A phenylalanine on a strand of proteasome assembly chaperone 3 marked this binding site, a hydrophobic patch bordered by lysine-bearing loops. The binder was a 113-residue nanobody. All structures and outcomes here were computed, and none was measured.

Target sequence: MAASVDDTRSKFPVSTNQVAYEVNGIPSEIVVSQFTDKLFIVVTQYKKIGTVLQINKEVILDEMQQASTVYNIKVLLGKDEPLTHVIAKNLTSEINTNKQIILTVALKDSSPQTVKILKSLIKDCVC

Starting nanobody: EVQLVESGGGVVQPGGSLRLSCVASRISSRHWLMAWYRQTPGNQRDWLATIVIPYMPDYADSVKGRFTVSRDNAKNTVYLQMNSLRPEDTALYYCRDLFNGYWGQGTLVTVSS

A model of the two together, with the target as the first chain:
Amino acid sequence: MAASVDDTRSKFPVSTNQVAYEVNGIPSEIVVSQFTDKLFIVVTQYKKIGTVLQINKEVILDEMQQASTVYNIKVLLGKDEPLTHVIAKNLTSEINTNKQIILTVALKDSSPQTVKILKSLIKDCVC
Amino acid sequence: EVQLVESGGGVVQPGGSLRLSCVASRISSRHWLMAWYRQTPGNQRDWLATIVIPYMPDYADSVKGRFTVSRDNAKNTVYLQMNSLRPEDTALYYCRDLFNGYWGQGTLVTVSS
């Protein structure tokens, strides 16, 4: 039996980018790890992973042949409330990927202003 | 493919302790999200605790202060230390790989006098 180095190596992240930034006075950390099949994003303001979400983006064409993006968001862990989906969609809205996104979110401040800043920081971490 | 195997379940008196283990066959990835759940008959699985290094673990209020989750990366093992056990802690306990979407088969914990 071969020691299967292959399976864990093939799932090893291609890159990991990280930023720590104070957003509206709150220490914030963003970690983005890119895998072959997934994008792993951690957004935290208190050193915990918080809510865990699985996000799949689909590009569909409407009747006018115009593309739009549909989000399939599943809350894997944490409260599944409408605000949860809104925050997850906004945080990942500027990421251009066809990979499944695993997003973890632990925010002290979920105001629209903070989410807008975090969205921009996440985009910058996804090279 | 990842296989998750829980162990350490058993019968214990109220106030007692048990340590559950969850061994994963292919978890050399540094970013795997692991969680513990439990289930009683006729009910949904309840989340108990989550761990991903380097972040602090998180716990459900019902077990906070009594249960501790930890990870031994060298052994590809996640533990659930359960102290001050109560009859309502009787359940089938599962570990879950949240990143890859796998469940273990479960280990039974019975707390009875």

Numbering runs sequentially along each chain, with no antibody scheme. That phenylalanine was target Phe40, and the nanobody's CDR3 rested against it, while CDR2 ran along the target loop from Lys47 to Ile49. Each variant was built on, and compared with, the best nanobody so far, called the template.

## Variant 1: Leu33 and Pro57

The mutations were Leu33 to Tyr in CDR1 and Pro57 to Tyr in CDR2. Leu33 had rested against target Ile49 and Val52, while Pro57 only grazed target Lys48. In this binder, the pair was predicted to reduce binding sharply. No reliable pose emerged, so crowding by the rings or a loosened CDR2 could only be guessed at.

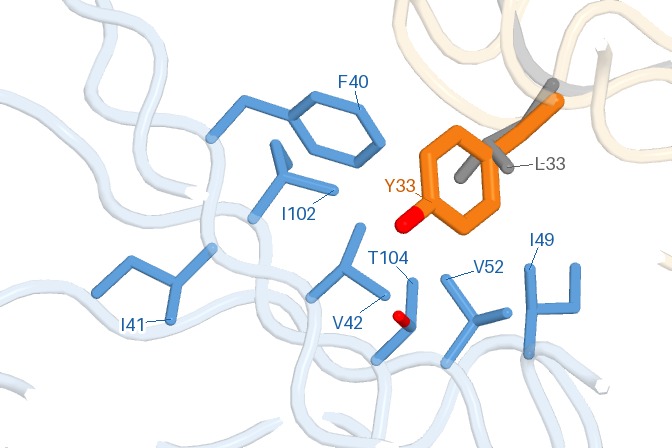
Leu33 to Tyr is overlaid on the template's pose, with the old side chain gray, the new one orange, and target residues including Phe40, Ile49 and Val52 blue. In every panel, a dashed line is a polar contact in that particular model; the discussion ignores those that don't recur across predictions.

## Variant 2: Leu33 and Asp58

Leu33 to Arg came with Asp58 to Gln, which replaced CDR2's salt-bridge partner for target Lys48. Set against the template, the variant's predicted binding was far inferior. It could not be placed reliably. A charge beside hydrophobic residues and a missing salt bridge were both plausible causes.

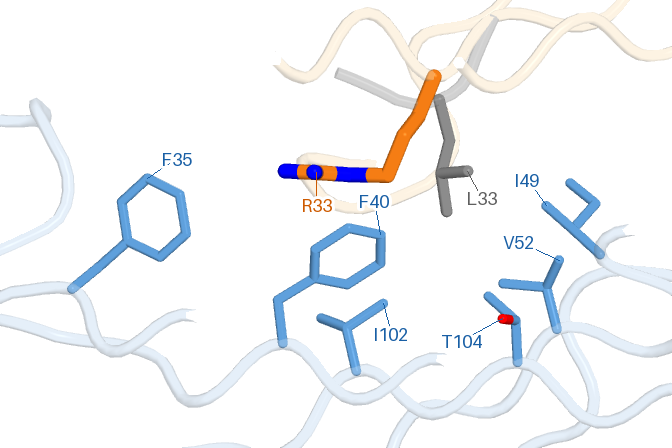
Leu33 to Arg is overlaid on the template's pose near target Phe40, Ile49 and Val52.

## Variant 3: Pro57 and Phe99

Pro57 to Leu was paired with Phe99 to Ser in CDR3, where the ring had nestled among target Phe35, Lys38, Phe40 and Ile102. The computed call was much worse, with no dependable pose. Serine probably left that pocket unfilled, though losing the proline may also have mattered.

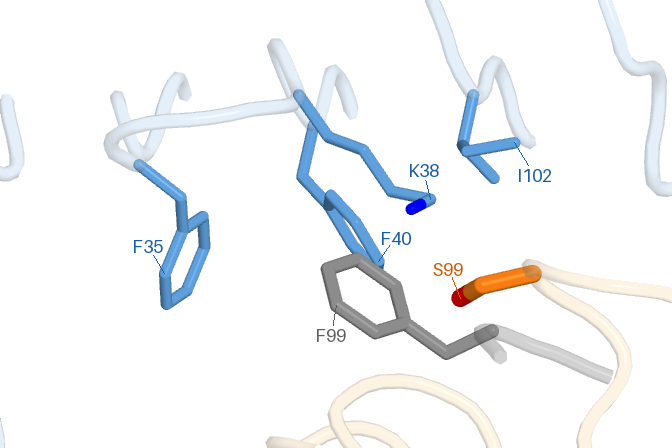
Phe99 to Ser is shown with target Phe35, Lys38, Phe40 and Ile102.

## Variant 4: Arg26 and Tyr55

Arg26 to Asn changed a CDR1 residue that brushed target Asp7, and Tyr55 to Glu removed a CDR2 ring lying against target Val42 and Lys47. Checked in silico, this looked like a wash. Neither new residue held a steady contact, but the pose shifted and binder Met56 settled against target Lys47, Lys48 and Ile49, perhaps compensating.

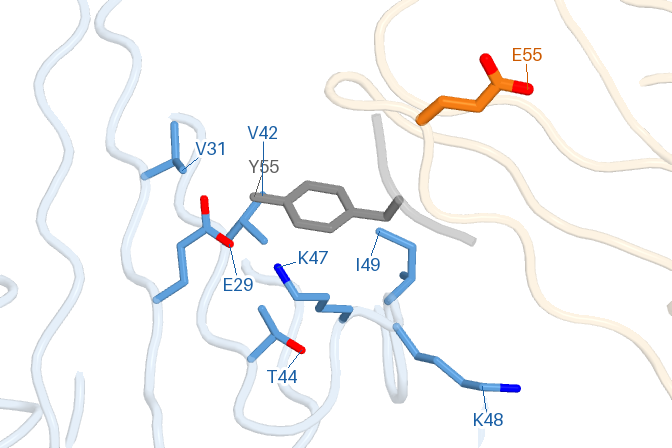
Tyr55 to Glu is shown near target Val42, Lys47 and Ile49.

## Variant 5: His31

His31 to Lys altered a CDR1 position with no lasting target contact. Predicted affinity roughly matched the template's. Lysine found no partner either. Binder Arg96 lost its hydrogen bond to the backbone of target Leu76, suggesting that this bond contributed little.

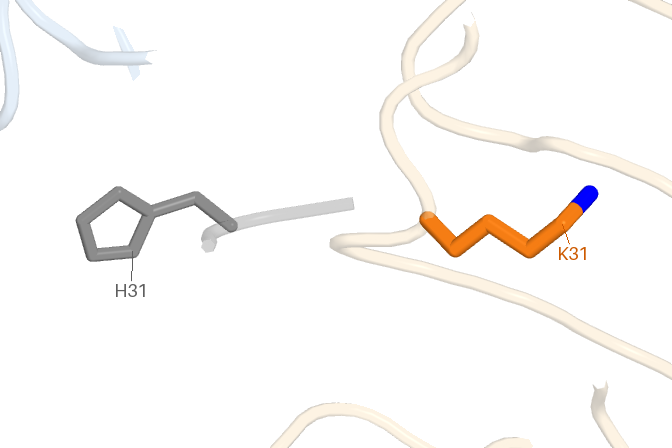
His31 to Lys is shown with the old binder overlaid on the new pose and no target residue close enough to draw.

## Variant 6: Trp32 and Arg96

Trp32 to Ile in CDR1 came with Arg96 to Asn in CDR3. The tryptophan had made no steady contact, while the arginine had bonded to the backbone of target Leu76. The variant showed improved predicted binding and became the template.

Ile32 lay against target Phe35 and Phe40, Asn96 held no stable contact, and binder Arg30 gained a salt bridge to target Asp37. The compact isoleucine probably fitted the aromatic patch better, although neither mutation was tested alone.

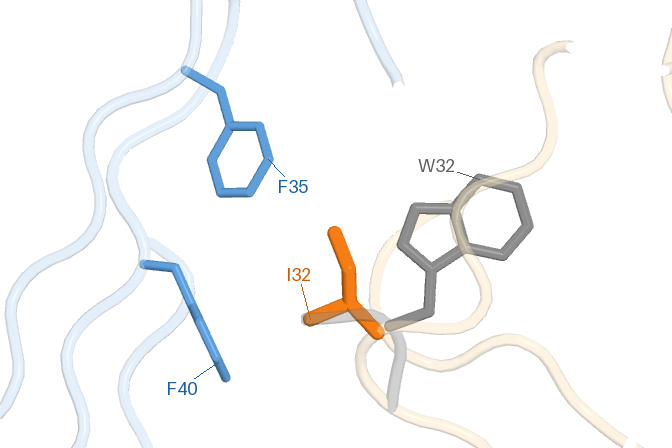
Trp32 to Ile is shown with target Phe35 and Phe40.

## Variant 7: Tyr55

Tyr55 to Glu was tried alone. In this template, the tyrosine hydrogen-bonded to target Glu29 and lay against it, Val42 and Ile49. The mutation did not appreciably alter modelled binding. Glu55 made no lasting contact, and binder Met56 again leaned onto target Lys47, Lys48 and Ile49, possibly offsetting the missing ring.

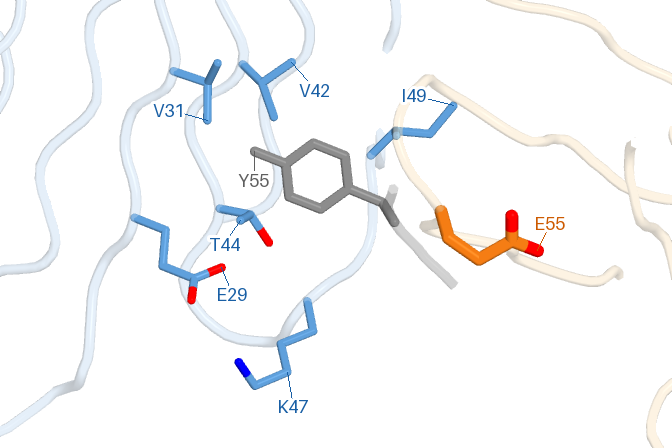
Tyr55 to Glu is shown near target Glu29, Val42 and Ile49.

## Variant 8: Val52

Binder Val52 to Leu lengthened a CDR2 side chain touching target Phe40 and Ile49. Against the template, predicted binding was superior, and the mutation was carried forward. Leucine kept the same partners, and binder Met56 gained contact with target Lys48. The extra carbon likely filled the hydrophobic space more snugly.

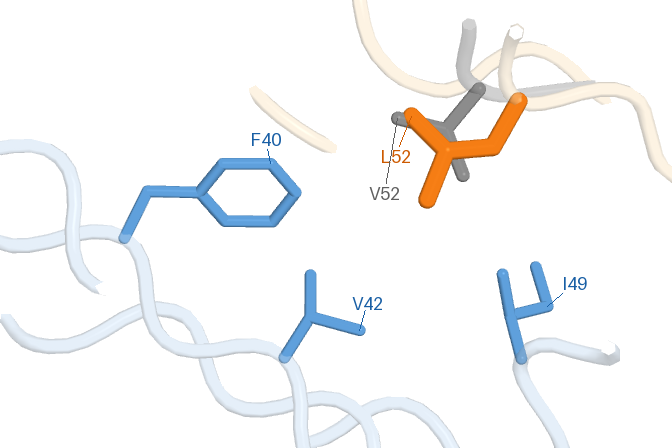
Binder Val52 to Leu is shown with target Phe40, Val42 and Ile49.

## Variant 9: Leu52

Leu52 to Glu put a charge where leucine had met target Phe40 and Ile49. The computed call was worse. Glutamate still reached both, but binder Met56 lost contact with target Lys48. A carboxylate there presumably gave up water without gaining a polar partner.

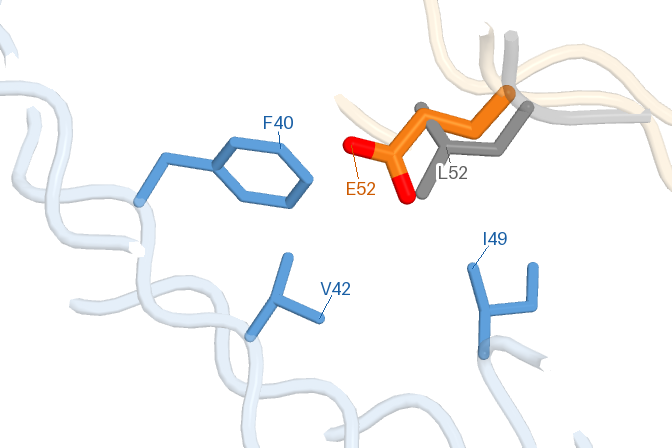
Leu52 to Glu is shown with target Phe40, Val42 and Ile49.

## Variant 10: Leu52 and Met56

Leu52 to Phe, facing target Phe40 and Ile49, came with Met56 to Leu. Met56 had touched target Lys48 and shared a backbone hydrogen bond with Lys47. In silico, the pair looked about even with the template and was not kept.

Both positions retained their contacts. Binder Ser29 gained a hydrogen bond to the backbone of target Lys11, but binder Ile32 and Thr50 lost touch with target Phe35 and Ile49, respectively. The changes may have cancelled out.

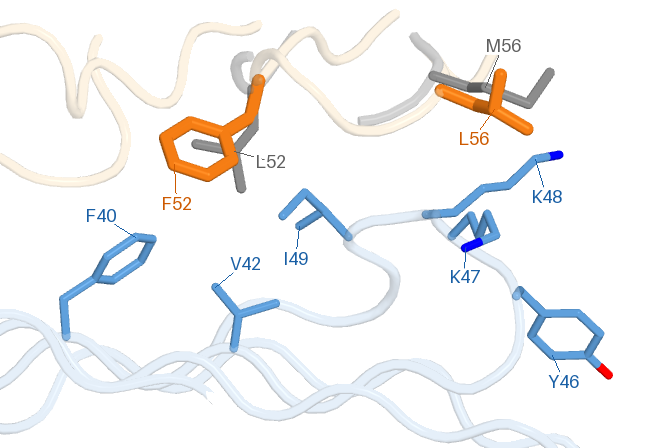
Leu52 to Phe and Met56 to Leu are shown near target Phe40, Lys47, Lys48 and Ile49.

## Variant 11: Tyr55 and Asp58

Tyr55 to Ser was combined with Asp58 to Leu. The tyrosine had touched target Glu29, Val42, Thr44, Lys47 and Ile49, and the aspartate had paired with target Lys48. Predicted affinity fell far below the template's, and no trustworthy pose remained. Since losing the ring had been tolerated earlier, suspicion fell on losing the acid, or both together.

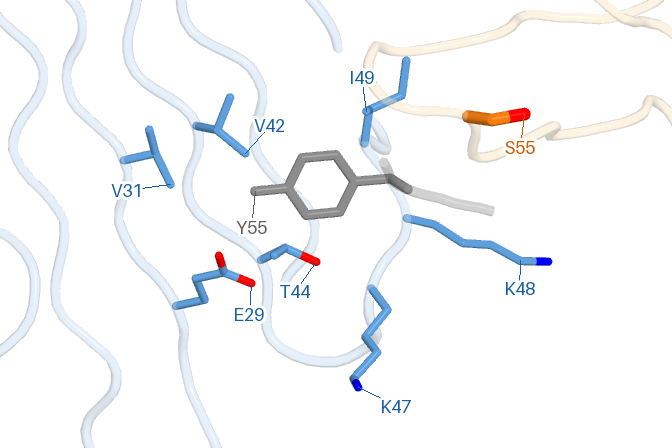
Tyr55 to Ser is overlaid on the template's pose near target Glu29, Val42 and Lys47.

## Variant 12: Ser29 and Phe99

Ser29 to Leu changed a CDR1 residue that skimmed target Lys11, while Phe99 to Trp enlarged the ring in the pocket around target Phe40. The variant showed greatly reduced predicted binding. Leu29 had no steady partner and Trp99 kept the old contacts, but binder Ile32 came away from target Phe35 and Phe40. The larger ring may have displaced it, though the two mutations were not separated.

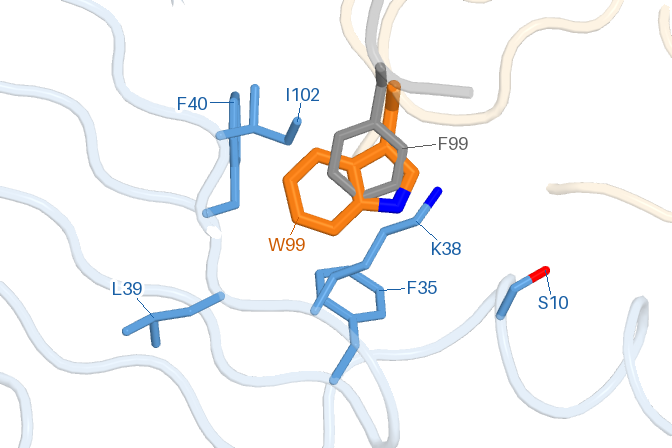
Phe99 to Trp is shown near target Phe35, Lys38, Phe40 and Ile102.

## Variant 13: Tyr55 and Leu98

Tyr55 to Glu, beside target Val42, returned with Leu98 to Gln in CDR3. Leu98 had rested on target Val52 and Leu76. In this binder, the pair was expected to weaken binding severely, and no reliable pose was found. Glu55 had been neutral on earlier templates, so a polar residue at hydrophobic position 98 seemed the likelier cause.

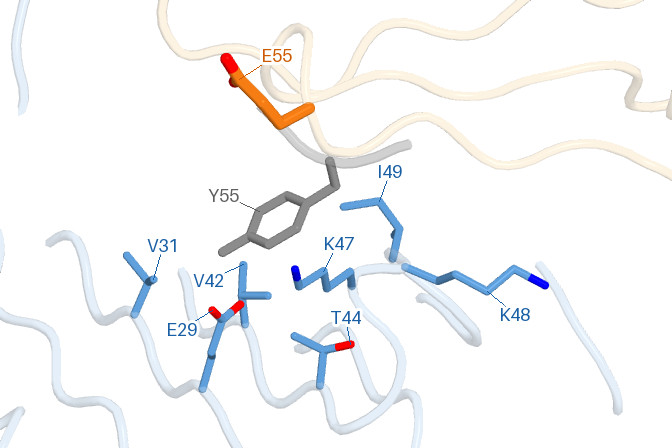
Tyr55 to Glu is shown near target Glu29, Val42, Thr44 and Lys47.

## Variant 14: Leu33 and Leu98

Leu33 to Val and Leu98 to Met changed residues that both touched target Val52, with Leu98 also reaching target Leu76. Next to the template, modelled binding was far inferior. There was no dependable pose to explain why. Both replacements were hydrophobic, which suggested that shape mattered at one or both positions.

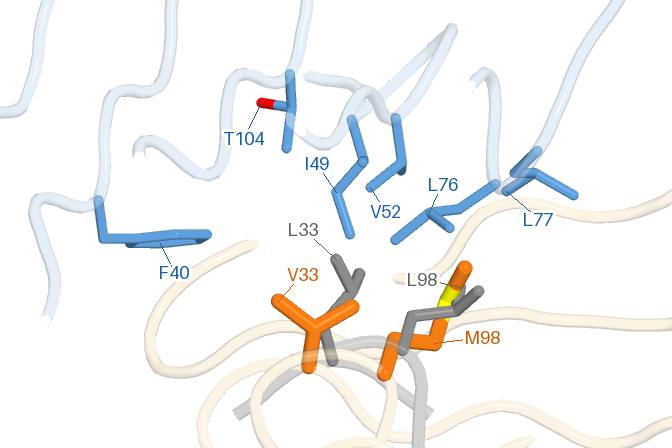
Leu98 to Met and Leu33 to Val are shown near target Ile49, Val52 and Leu76.

## Variant 15: Tyr55 and Leu98

Tyr55 to Phe removed the hydroxyl from a residue hydrogen-bonded to target Glu29, and Leu98 to Ile reshaped the side chain on target Val52 and Leu76. The computed call was better, and both mutations entered the template.

Phe55 lost target Glu29 but kept Val42, Thr44, Lys47 and Ile49. Ile98 retained only target Leu76, and binder Met56 added packing against target Lys47. A wholly nonpolar ring may have suited this patch, but neither mutation could be credited alone.

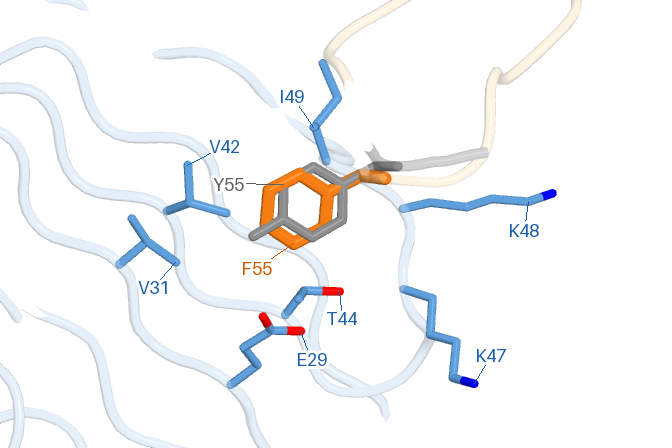
Tyr55 to Phe is shown near target Glu29, Val42, Thr44, Lys47 and Ile49.

## Variant 16: Ser29 and Phe99

Ser29 to Gly came with Phe99 to Tyr. Ser29 had by now settled against target Phe12, while Phe99 occupied its pocket and made a backbone hydrogen bond to target Lys38. Checked in silico, this looked like a downgrade. Gly29 only brushed target Lys11, and Tyr99 stayed in the pocket without the hydrogen bond. A floppier CDR1 or an awkward hydroxyl could have been responsible.

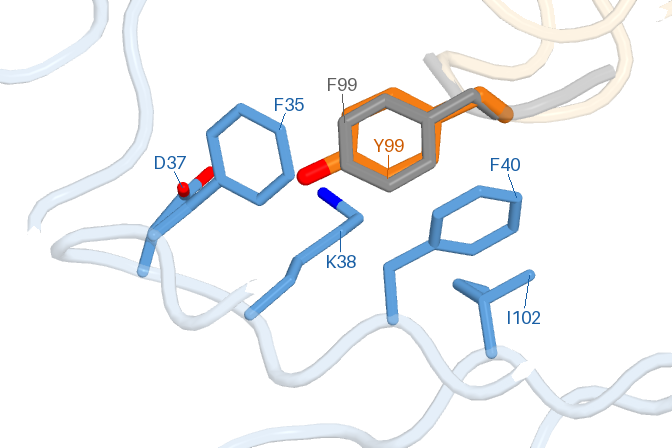
Phe99 to Tyr is shown near target Phe35, Lys38, Phe40 and Ile102.

## Variant 17: Asp58

Asp58 to Glu lengthened the acid paired with target Lys48. Predicted affinity was about level with the template's, and aspartate stayed. Glu58 still touched that lysine but exchanged the salt bridge for hydrogen bonds to the backbone of target Ile49 and Gly50, apparently an even trade.

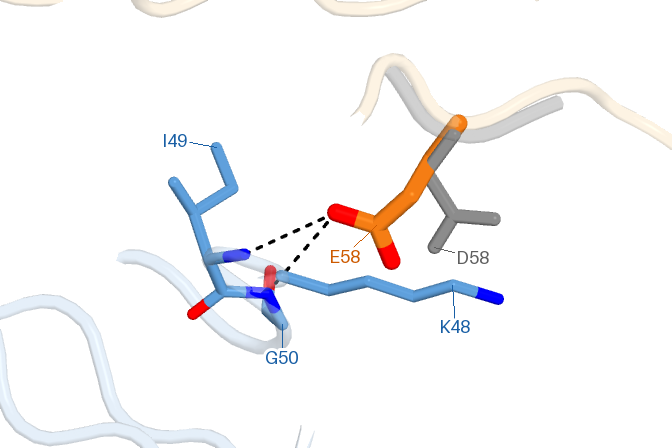
Asp58 to Glu is shown with target Lys48, Ile49 and Gly50.

## The resulting design and what the target favored

Variant 15 was the best overall, with predicted binding far better than the starting nanobody's. It carried Trp32 to Ile, Val52 to Leu, Tyr55 to Phe, Arg96 to Asn and Leu98 to Ile.

Final nanobody: EVQLVESGGGVVQPGGSLRLSCVASRISSRHILMAWYRQTPGNQRDWLATILIPFMPDYADSVKGRFTVSRDNAKNTVYLQMNSLRPEDTALYYCNDIFNGYWGQGTLVTVSS

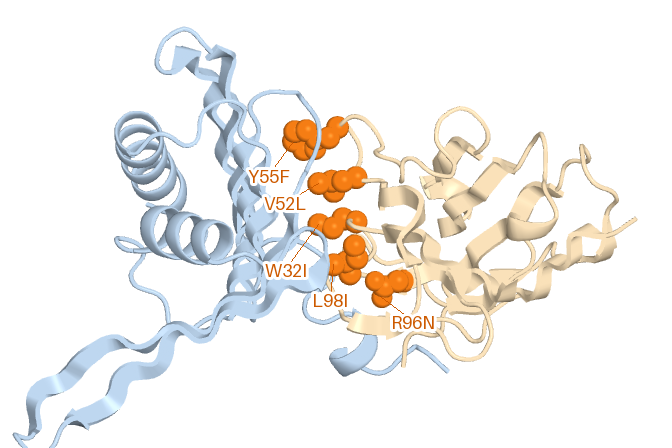
The final complex is shown with the target pale blue, the binder pale orange, and side chains that differ from the start as orange spheres.

The predictions favored a closely fitted hydrophobic surface. Binder Phe99 and Ile32 covered the patch around target Phe40, and binder Leu52 spanned target Phe40 and Ile49, outperforming valine and glutamate. Binder Leu33 met target Ile49 and Val52, while binder Ile98, Trp47 and Thr50 covered target Leu76 or Leu77. Phenylalanine at binder position 55 belonged to the best combination, though that position had tolerated losing its ring.

Around the rim, the predictions favored complementary charges: binder Arg26 and Arg30 opposite target Asp7 and Asp37, and either acid at binder position 58 beside target Lys48. Binder residue 56 added a backbone hydrogen bond to target Lys47.

They argued against a negative charge at binder position 52. With less certainty, because those mutations came in pairs, they also disfavored replacing Leu33 or Phe99, making position 98 polar, or removing the acid at 58. Even swaps within the aromatic or aliphatic families sometimes fared poorly, so fit appeared to matter alongside hydrophobicity.